# Mutating a nanobody at a strand-and-loop surface of a replication factor A domain

The surface covered by the binder was a patch of β-strands and adjoining loops, where aliphatic side chains lay among polar ones and stretches of backbone were exposed. It belonged to a replication factor-A protein 1 N-terminal domain-containing protein from fabids, and the sequence used may represent a single domain. The binder was a 124-residue nanobody (VHH). All structures and outcomes here were predicted by computation, and none was measured experimentally.

Target sequence: MPVHLTPNAISAIVAGDVNSKPLVQVLDIKLIGNAQERYSLLISDAVSAEQAMLATQLNDIVKTGRVKKGSVIQLIDYVCSPIKNRKFVLSLVLH

Starting nanobody: QVQLVESGGSLVQPGGSLRLSCAASGRTDSIIAMGWFRQAPGKEREFVAAIFWTGGFTNYADSAKGRFTLSRDNTKNTVYLQMNSLKPDDTAVYYCAALLNPSRLDAPDKYDYWGQGTQVTVSS

Residues are numbered sequentially along each chain, without an antibody numbering scheme. Every mutation was in the nanobody's binding loops, CDR1 to CDR3. Each step was made on, and compared with, the baseline, meaning the best design up to that point.

## 1. P102H

The nanobody's P102, in CDR3, rested against target L42 and E50. Replacing it with histidine was computed to be strongly unfavorable, and the baseline stayed unchanged. The variant could not be placed reliably on the target. Proline restricts the backbone and offers a compact nonpolar ring, so the larger, polar histidine may have disturbed both loop shape and fit.

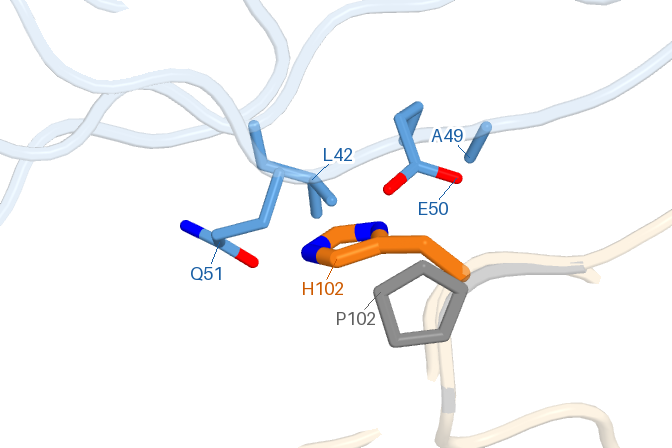
P102H, laid onto the baseline pose, is shown with the old side chain in gray, the new one in orange and target L42, A49, E50 and Q51 in blue. The close-ups each come from a single predicted structure, whose polar contacts are dashed; a bond that most other predictions lack is treated as absent in the text.

## 2. I32F

I32 was the contact made by CDR1, lying against target L42. Phenylalanine in its place was computed to be highly unfavorable and was not kept. No dependable binding geometry emerged. The side chain remained hydrophobic, which suggested that size or shape was the problem.

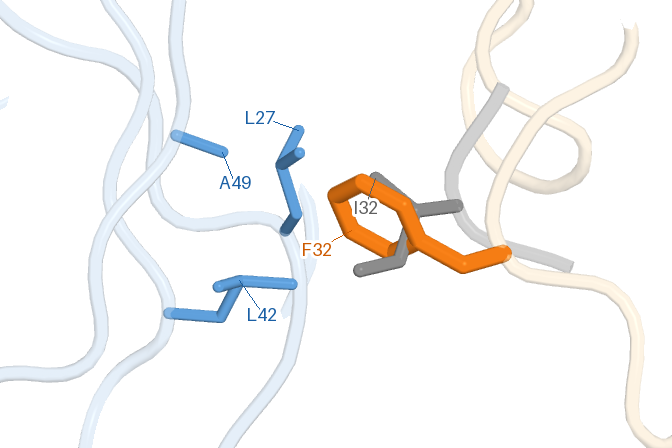
I32F is shown with target L27, L42 and A49.

## 3. F57T

In CDR2, the ring of F57 lay across target V3, L5 and Q25. The mutation to threonine was computed to be favorable, and this design became the baseline.

T57 gave up those contacts and touched target A46, while the nanobody's T54 gained a hydrogen bond to the backbone of target L27. Removing the ring may have let CDR2 settle differently against the strand. The many contacts of a large hydrophobic residue were evidently no guarantee of a better fit.

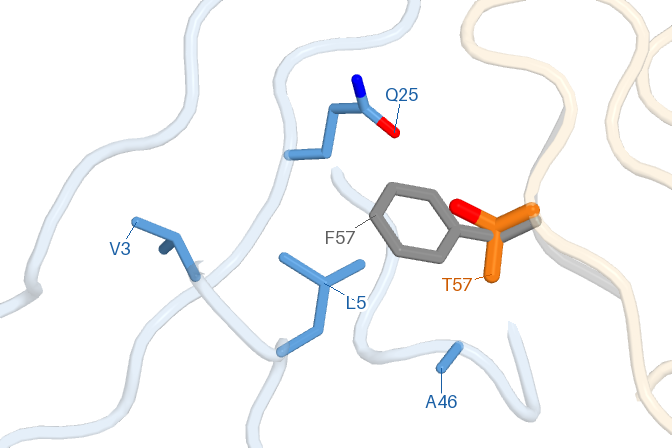
F57T is shown with target V3, L5, Q25 and A46.

## 4. T57N

The newly introduced T57, in contact with target A46, was changed to asparagine. The result was computed to be very unfavorable, so threonine stayed. The position of the nanobody became uncertain. Asparagine is close to threonine in size, but its wholly polar amide may have been a poor substitute for a methyl group beside A46.

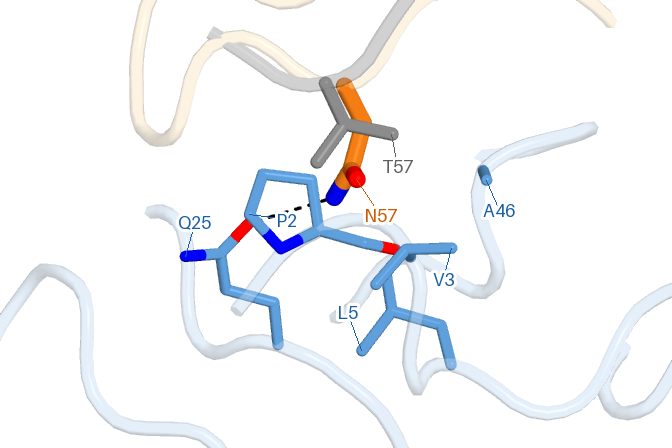
T57N is shown with target P2, V3, L5, Q25 and A46.

## 5. N59W, P102S and S103A

N59, in CDR2, only grazed target A46 and V47. In CDR3, P102 met target L42 and E50, and S103 formed a backbone-to-backbone hydrogen bond with target A49. Together, the three mutations were computed to be strongly unfavorable and were discarded.

No credible complex was predicted. Alanine can make the same backbone bond as serine, so the bulky tryptophan and the loss of proline were the more obvious suspects, although the effects could not be separated.

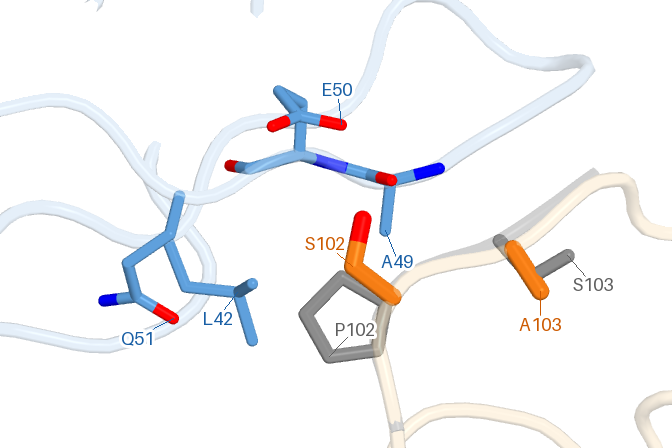
P102S and S103A, laid onto the baseline pose, are shown with target L42, A49, E50 and Q51.

## 6. I32L, N59V and P102N

This step altered both nanobody residues that touched target L42, namely I32 and P102, along with N59 at the edge of target A46 and V47. The combination was computed to be unfavorable by a wide margin, and the baseline held. The binding mode was left unresolved. Reshaping both partners of L42 at once may have spoiled the packing there, but no single mutation could be blamed.

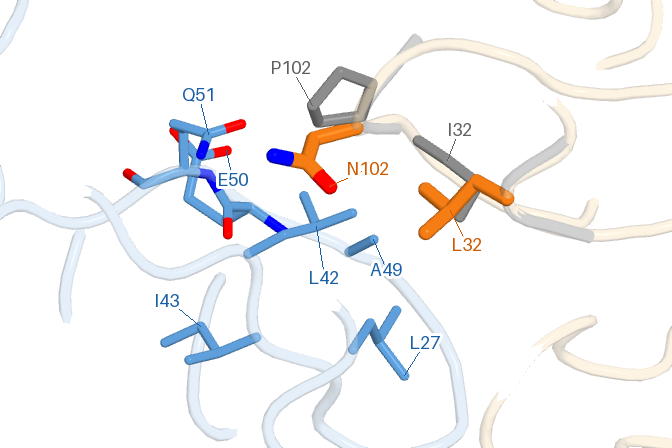
P102N and I32L, laid onto the baseline pose, are shown with target L27, L42, I43, A49, E50 and Q51.

## 7. I32A

The isoleucine against target L42 was trimmed to alanine. This was computed to be highly unfavorable, and I32 was retained. The variant found no well-defined position on the target. A methyl group was probably too short to reach L42, and the earlier result with phenylalanine suggested that the site tolerated only a narrow range of sizes.

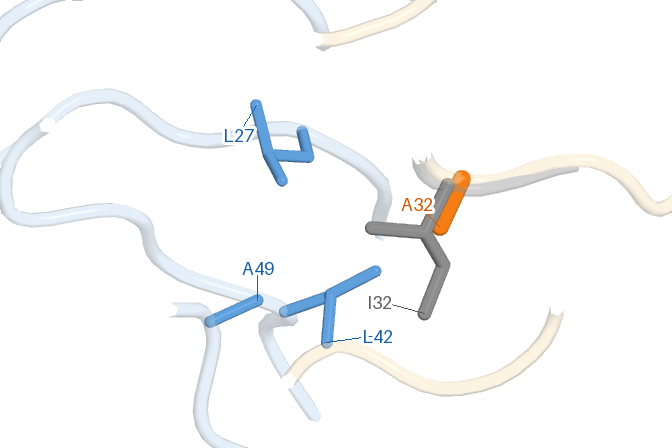
I32A, laid onto the baseline pose, is shown with target L27, L42 and A49.

## 8. F52M, T54S and P102G

F52, in CDR2, covered target L27, S44, A46 and S48. T54 touched target L27 and K69 and hydrogen-bonded to the L27 backbone, while P102 lay on target L42 and E50. Mutating all three was computed to be very unfavorable, and none of the changes was kept.

The predicted placement was unreliable. Methionine and glycine added flexibility and serine removed a methyl group, so the loops may have lost both definition and nonpolar surface.

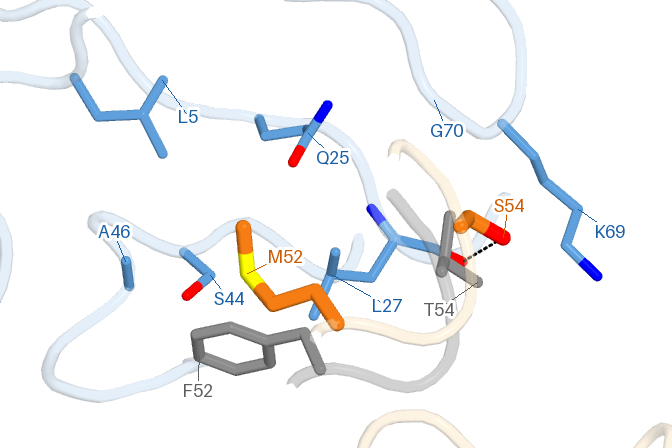
F52M and T54S are shown with target L5, Q25, L27, S44, A46, K69 and G70.

## 9. T54N, N59I and P102V

The residues replaced were T54 beside target L27 and K69, N59 near target A46 and V47, and P102 on target L42 and E50. A strongly unfavorable effect was computed, leaving the baseline as it was. Again, no trustworthy arrangement was found. Valine is small and nonpolar but lacks proline's backbone constraint, which may have mattered, though either CDR2 mutation could also have contributed.

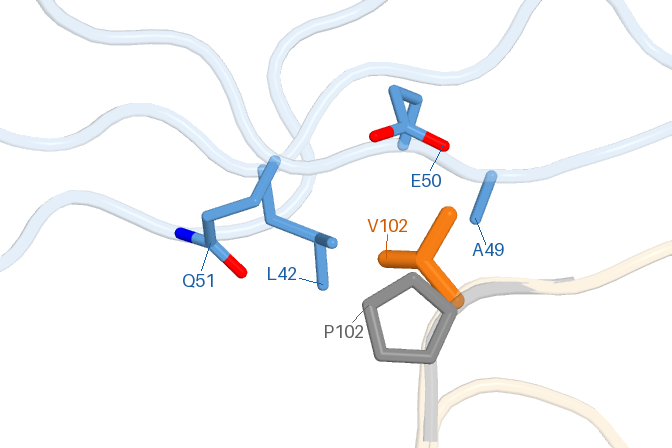
P102V, laid onto the baseline pose, is shown with target L42, A49, E50 and Q51.

## 10. T54V, S103G and D112N

T54 contacted target L27 and K69, with a hydrogen bond to the L27 backbone, and S103 paired its backbone with target A49. D112, in CDR3, had no consistent target contact. This set was computed to be strongly favorable, and all three mutations entered the baseline.

V54 lost the hydrogen bond but still packed against L27 and K69. G103 preserved the bond to A49, and N112 made no lasting contact. Valine has threonine's shape with a methyl replacing the hydroxyl, which plausibly suited the leucine and the aliphatic stem of the lysine. Glycine may have eased the CDR3 turn, and N112 removed a negative charge. The gain could not be assigned to any one of them.

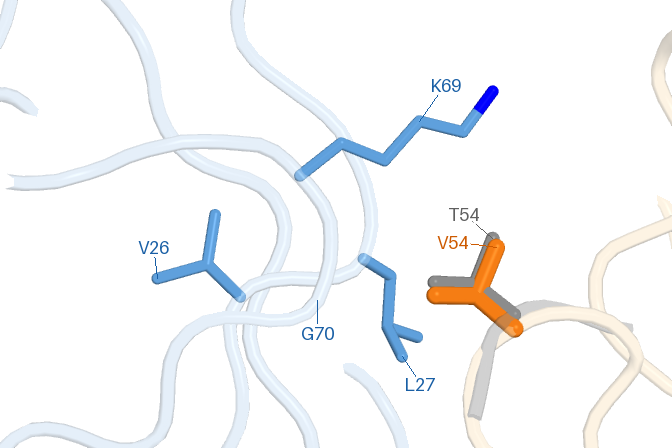
T54V is shown with target V26, L27, K69 and G70.

## 11. F52K, G103D and R104Y

F52 sat over target L27, S44, A46 and S48, G103 bonded to the backbone of target A49, and R104 leaned on target S48. The triple mutant was computed to be highly unfavorable and was dropped. Its orientation on the target was uncertain. Burying a lysine charge beside L27 would be costly, as might placing aspartate near target E50, but neither was tested alone.

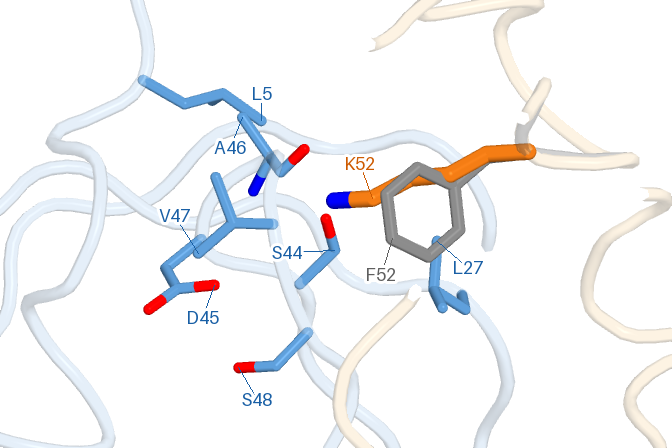
F52K, laid onto the baseline pose, is shown with target L5, L27, S44, D45, A46, V47 and S48.

## 12. F52W

The phenylalanine over target L27, S44, A46 and S48 was enlarged to tryptophan. The mutation was computed to be very unfavorable, and F52 remained.

W52 kept those contacts, reached target A49, and hydrogen-bonded to target S44 and the A46 backbone. However, the nanobody's N59 lost a hydrogen bond that it made to the A46 backbone in the baseline. The larger ring may have crowded the site and displaced its neighbor, at a cost the added contacts did not repay.

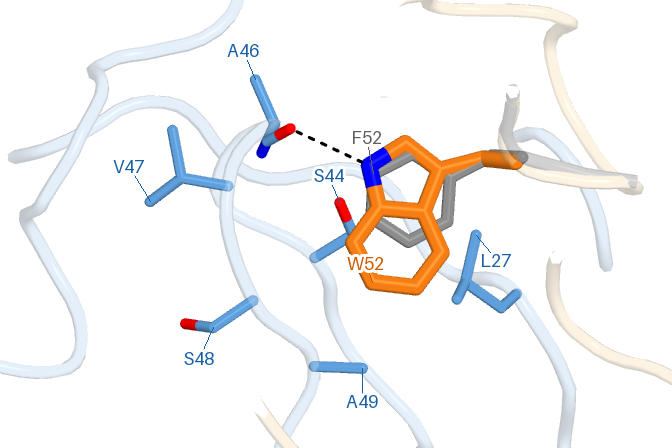
F52W is shown with target L27, S44, A46, V47, S48 and A49.

## 13. G103W

G103 engaged target A49 solely through its backbone. Adding a tryptophan side chain was computed to be strongly unfavorable, and the baseline kept glycine.

The bond to A49 survived and the nanobody's P102 also touched A49, but the hydrogen bond from N59 to target A46 disappeared. Tryptophan made no packing contact of its own and may have shifted the nanobody. The contacts only partly explained so large a penalty.

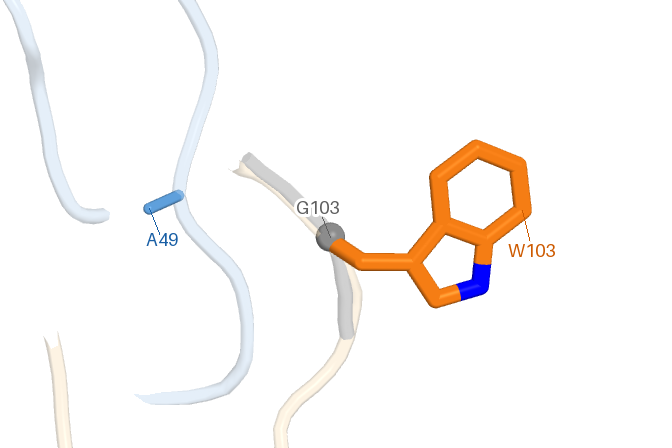
G103W is shown with target A49.

## 14. P102L

In the current baseline, P102 packed against target L42. Leucine here was computed to be unfavorable to a large degree and was not adopted.

L102 touched target E50 instead of L42, and the nanobody's R104 gained a hydrogen bond to target N8, suggesting that CDR3 had moved. As with histidine, the likely loss was the compact, rigid ring, for which hydrophobicity alone did not compensate.

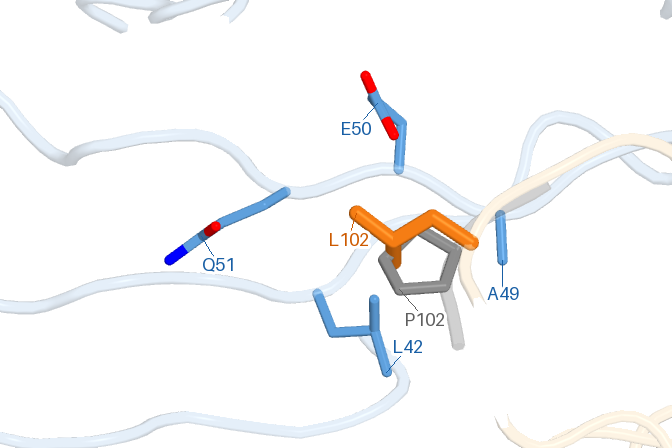
P102L is shown with target L42, A49, E50 and Q51.

## 15. F52L

F52, still against target L27, S44, A46 and S48, was changed to leucine. This was computed to be favorable, and the variant became the baseline.

L52 retained L27, S44 and A46 and exchanged S48 for target Q25. Elsewhere in the nanobody, T57 gained target L5 and L105 gained target A46 and S48, while R104 drew away from S48. The smaller hydrophobic side chain probably let neighboring residues close onto the surface, consistent with the crowding inferred for tryptophan.

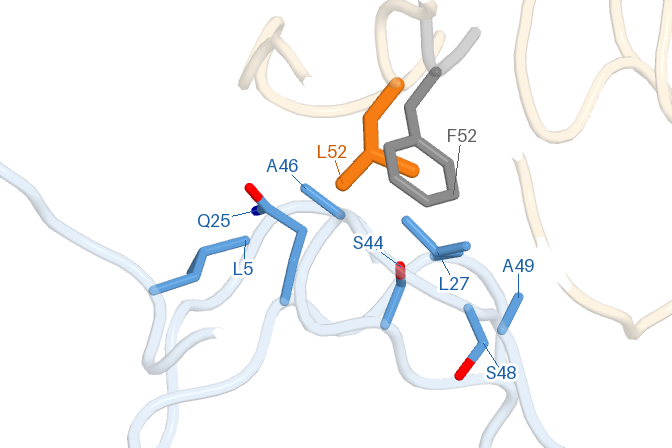
F52L is shown with target L5, Q25, L27, S44, A46, S48 and A49.

## 16. N59Q, R104M and L105I

N59 hydrogen-bonded to the backbone of target A46, and R104 only brushed target V47 and S48. L105 lay against target A46, V47 and S48 and paired its backbone with V47. The three mutations were computed to be unfavorable and were not carried forward.

M104 and I105 reproduced their predecessors' contacts. Q59 touched V47 without the bond to A46, and the nanobody's L52 lost contact with target L27. Glutamine's extra methylene may have misplaced the amide, although that mutation was not isolated.

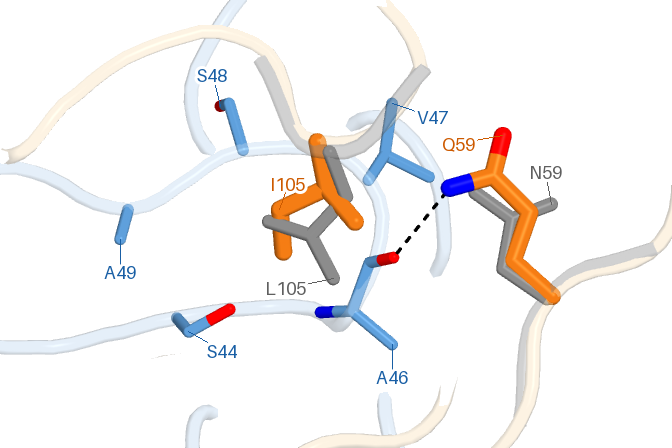
L105I and N59Q are shown with target S44, A46, V47, S48 and A49.

## 17. L52F, T57R and G103S

This step restored the starting residues at positions 52 and 103 and put arginine at 57. L52 had touched target Q25, L27, S44 and A46, T57 had touched target L5 and A46, and G103 had bonded to target A49. The net effect was computed to be unfavorable, so the baseline stood.

R57 kept L5, left A46, and hydrogen-bonded to target Q25 and the V3 backbone. S103 maintained the A49 bond, P102 regained target E50, and F52 and R104 again met target S48. L105 lost its packing on A46 and S48. Undoing F52L probably accounted for some of the decline, leaving the effect of arginine itself unknown.

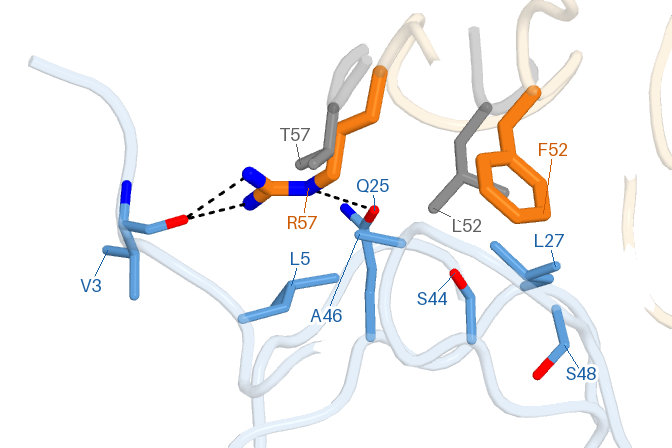
L52F and T57R are shown with target V3, L5, Q25, L27, S44, A46 and S48.

## 18. L52Y

The leucine contacting target Q25, L27, S44 and A46 was replaced with tyrosine. A highly unfavorable outcome was computed, and L52 was kept. The complex could not be modelled with confidence. Tyrosine restored the aromatic bulk and added a hydroxyl, which probably had little room in a site that already preferred leucine to phenylalanine.

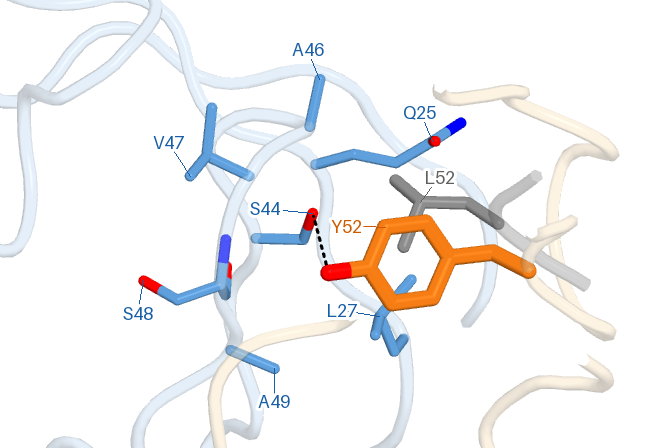
L52Y is shown with target Q25, L27, S44, A46, V47, S48 and A49.

## The resulting design

The best design came from step 15 and carried F52L, T54V, F57T, S103G and D112N. It was computed to be far more favorable than the starting nanobody, and its interface was predicted with confidence.

Final nanobody: QVQLVESGGSLVQPGGSLRLSCAASGRTDSIIAMGWFRQAPGKEREFVAAILWVGGTTNYADSAKGRFTLSRDNTKNTVYLQMNSLKPDDTAVYYCAALLNPGRLDAPDKYNYWGQGTQVTVSS

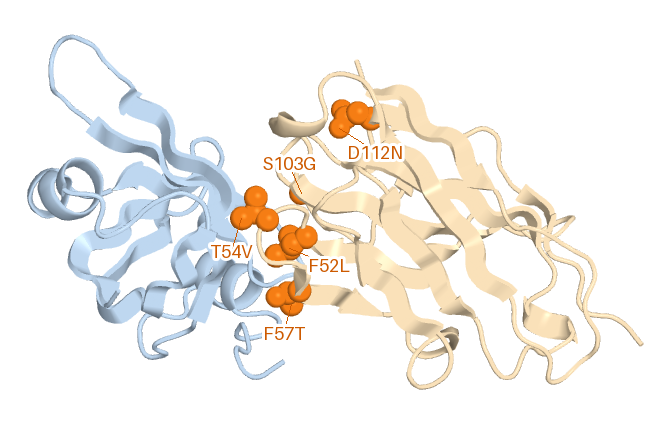
The final complex is shown with the target in pale blue, the nanobody in pale orange and the side chains that differ from the start as orange spheres.

## What the predictions favor at this surface

The predictions favored compact, largely nonpolar side chains. In CDR2, these were leucine at 52 over target Q25, L27, S44 and A46, valine at 54 against target L27 and K69, and threonine at 57 beside target L5 and A46. Target L42 was best served by the nanobody's original I32 and P102, and every variant replacing either was computed to be strongly unfavorable.

Hydrogen bonds to the target backbone completed the modelled interface: N59 to A46, G103 to A49, and L105 to V47, with L105 also covering target A46 to S48. The support for V54 and G103 came from a joint change with D112N, and N59 and L105 were never mutated alone.

The predictions argued against aromatic bulk at nanobody positions 32, 52 and 103, alanine at 32, asparagine at 57, and loss of the proline at 102. Added hydrogen bonds did not by themselves signal improvement. The favored designs used modestly sized side chains that left room for the loops to lie close against the target.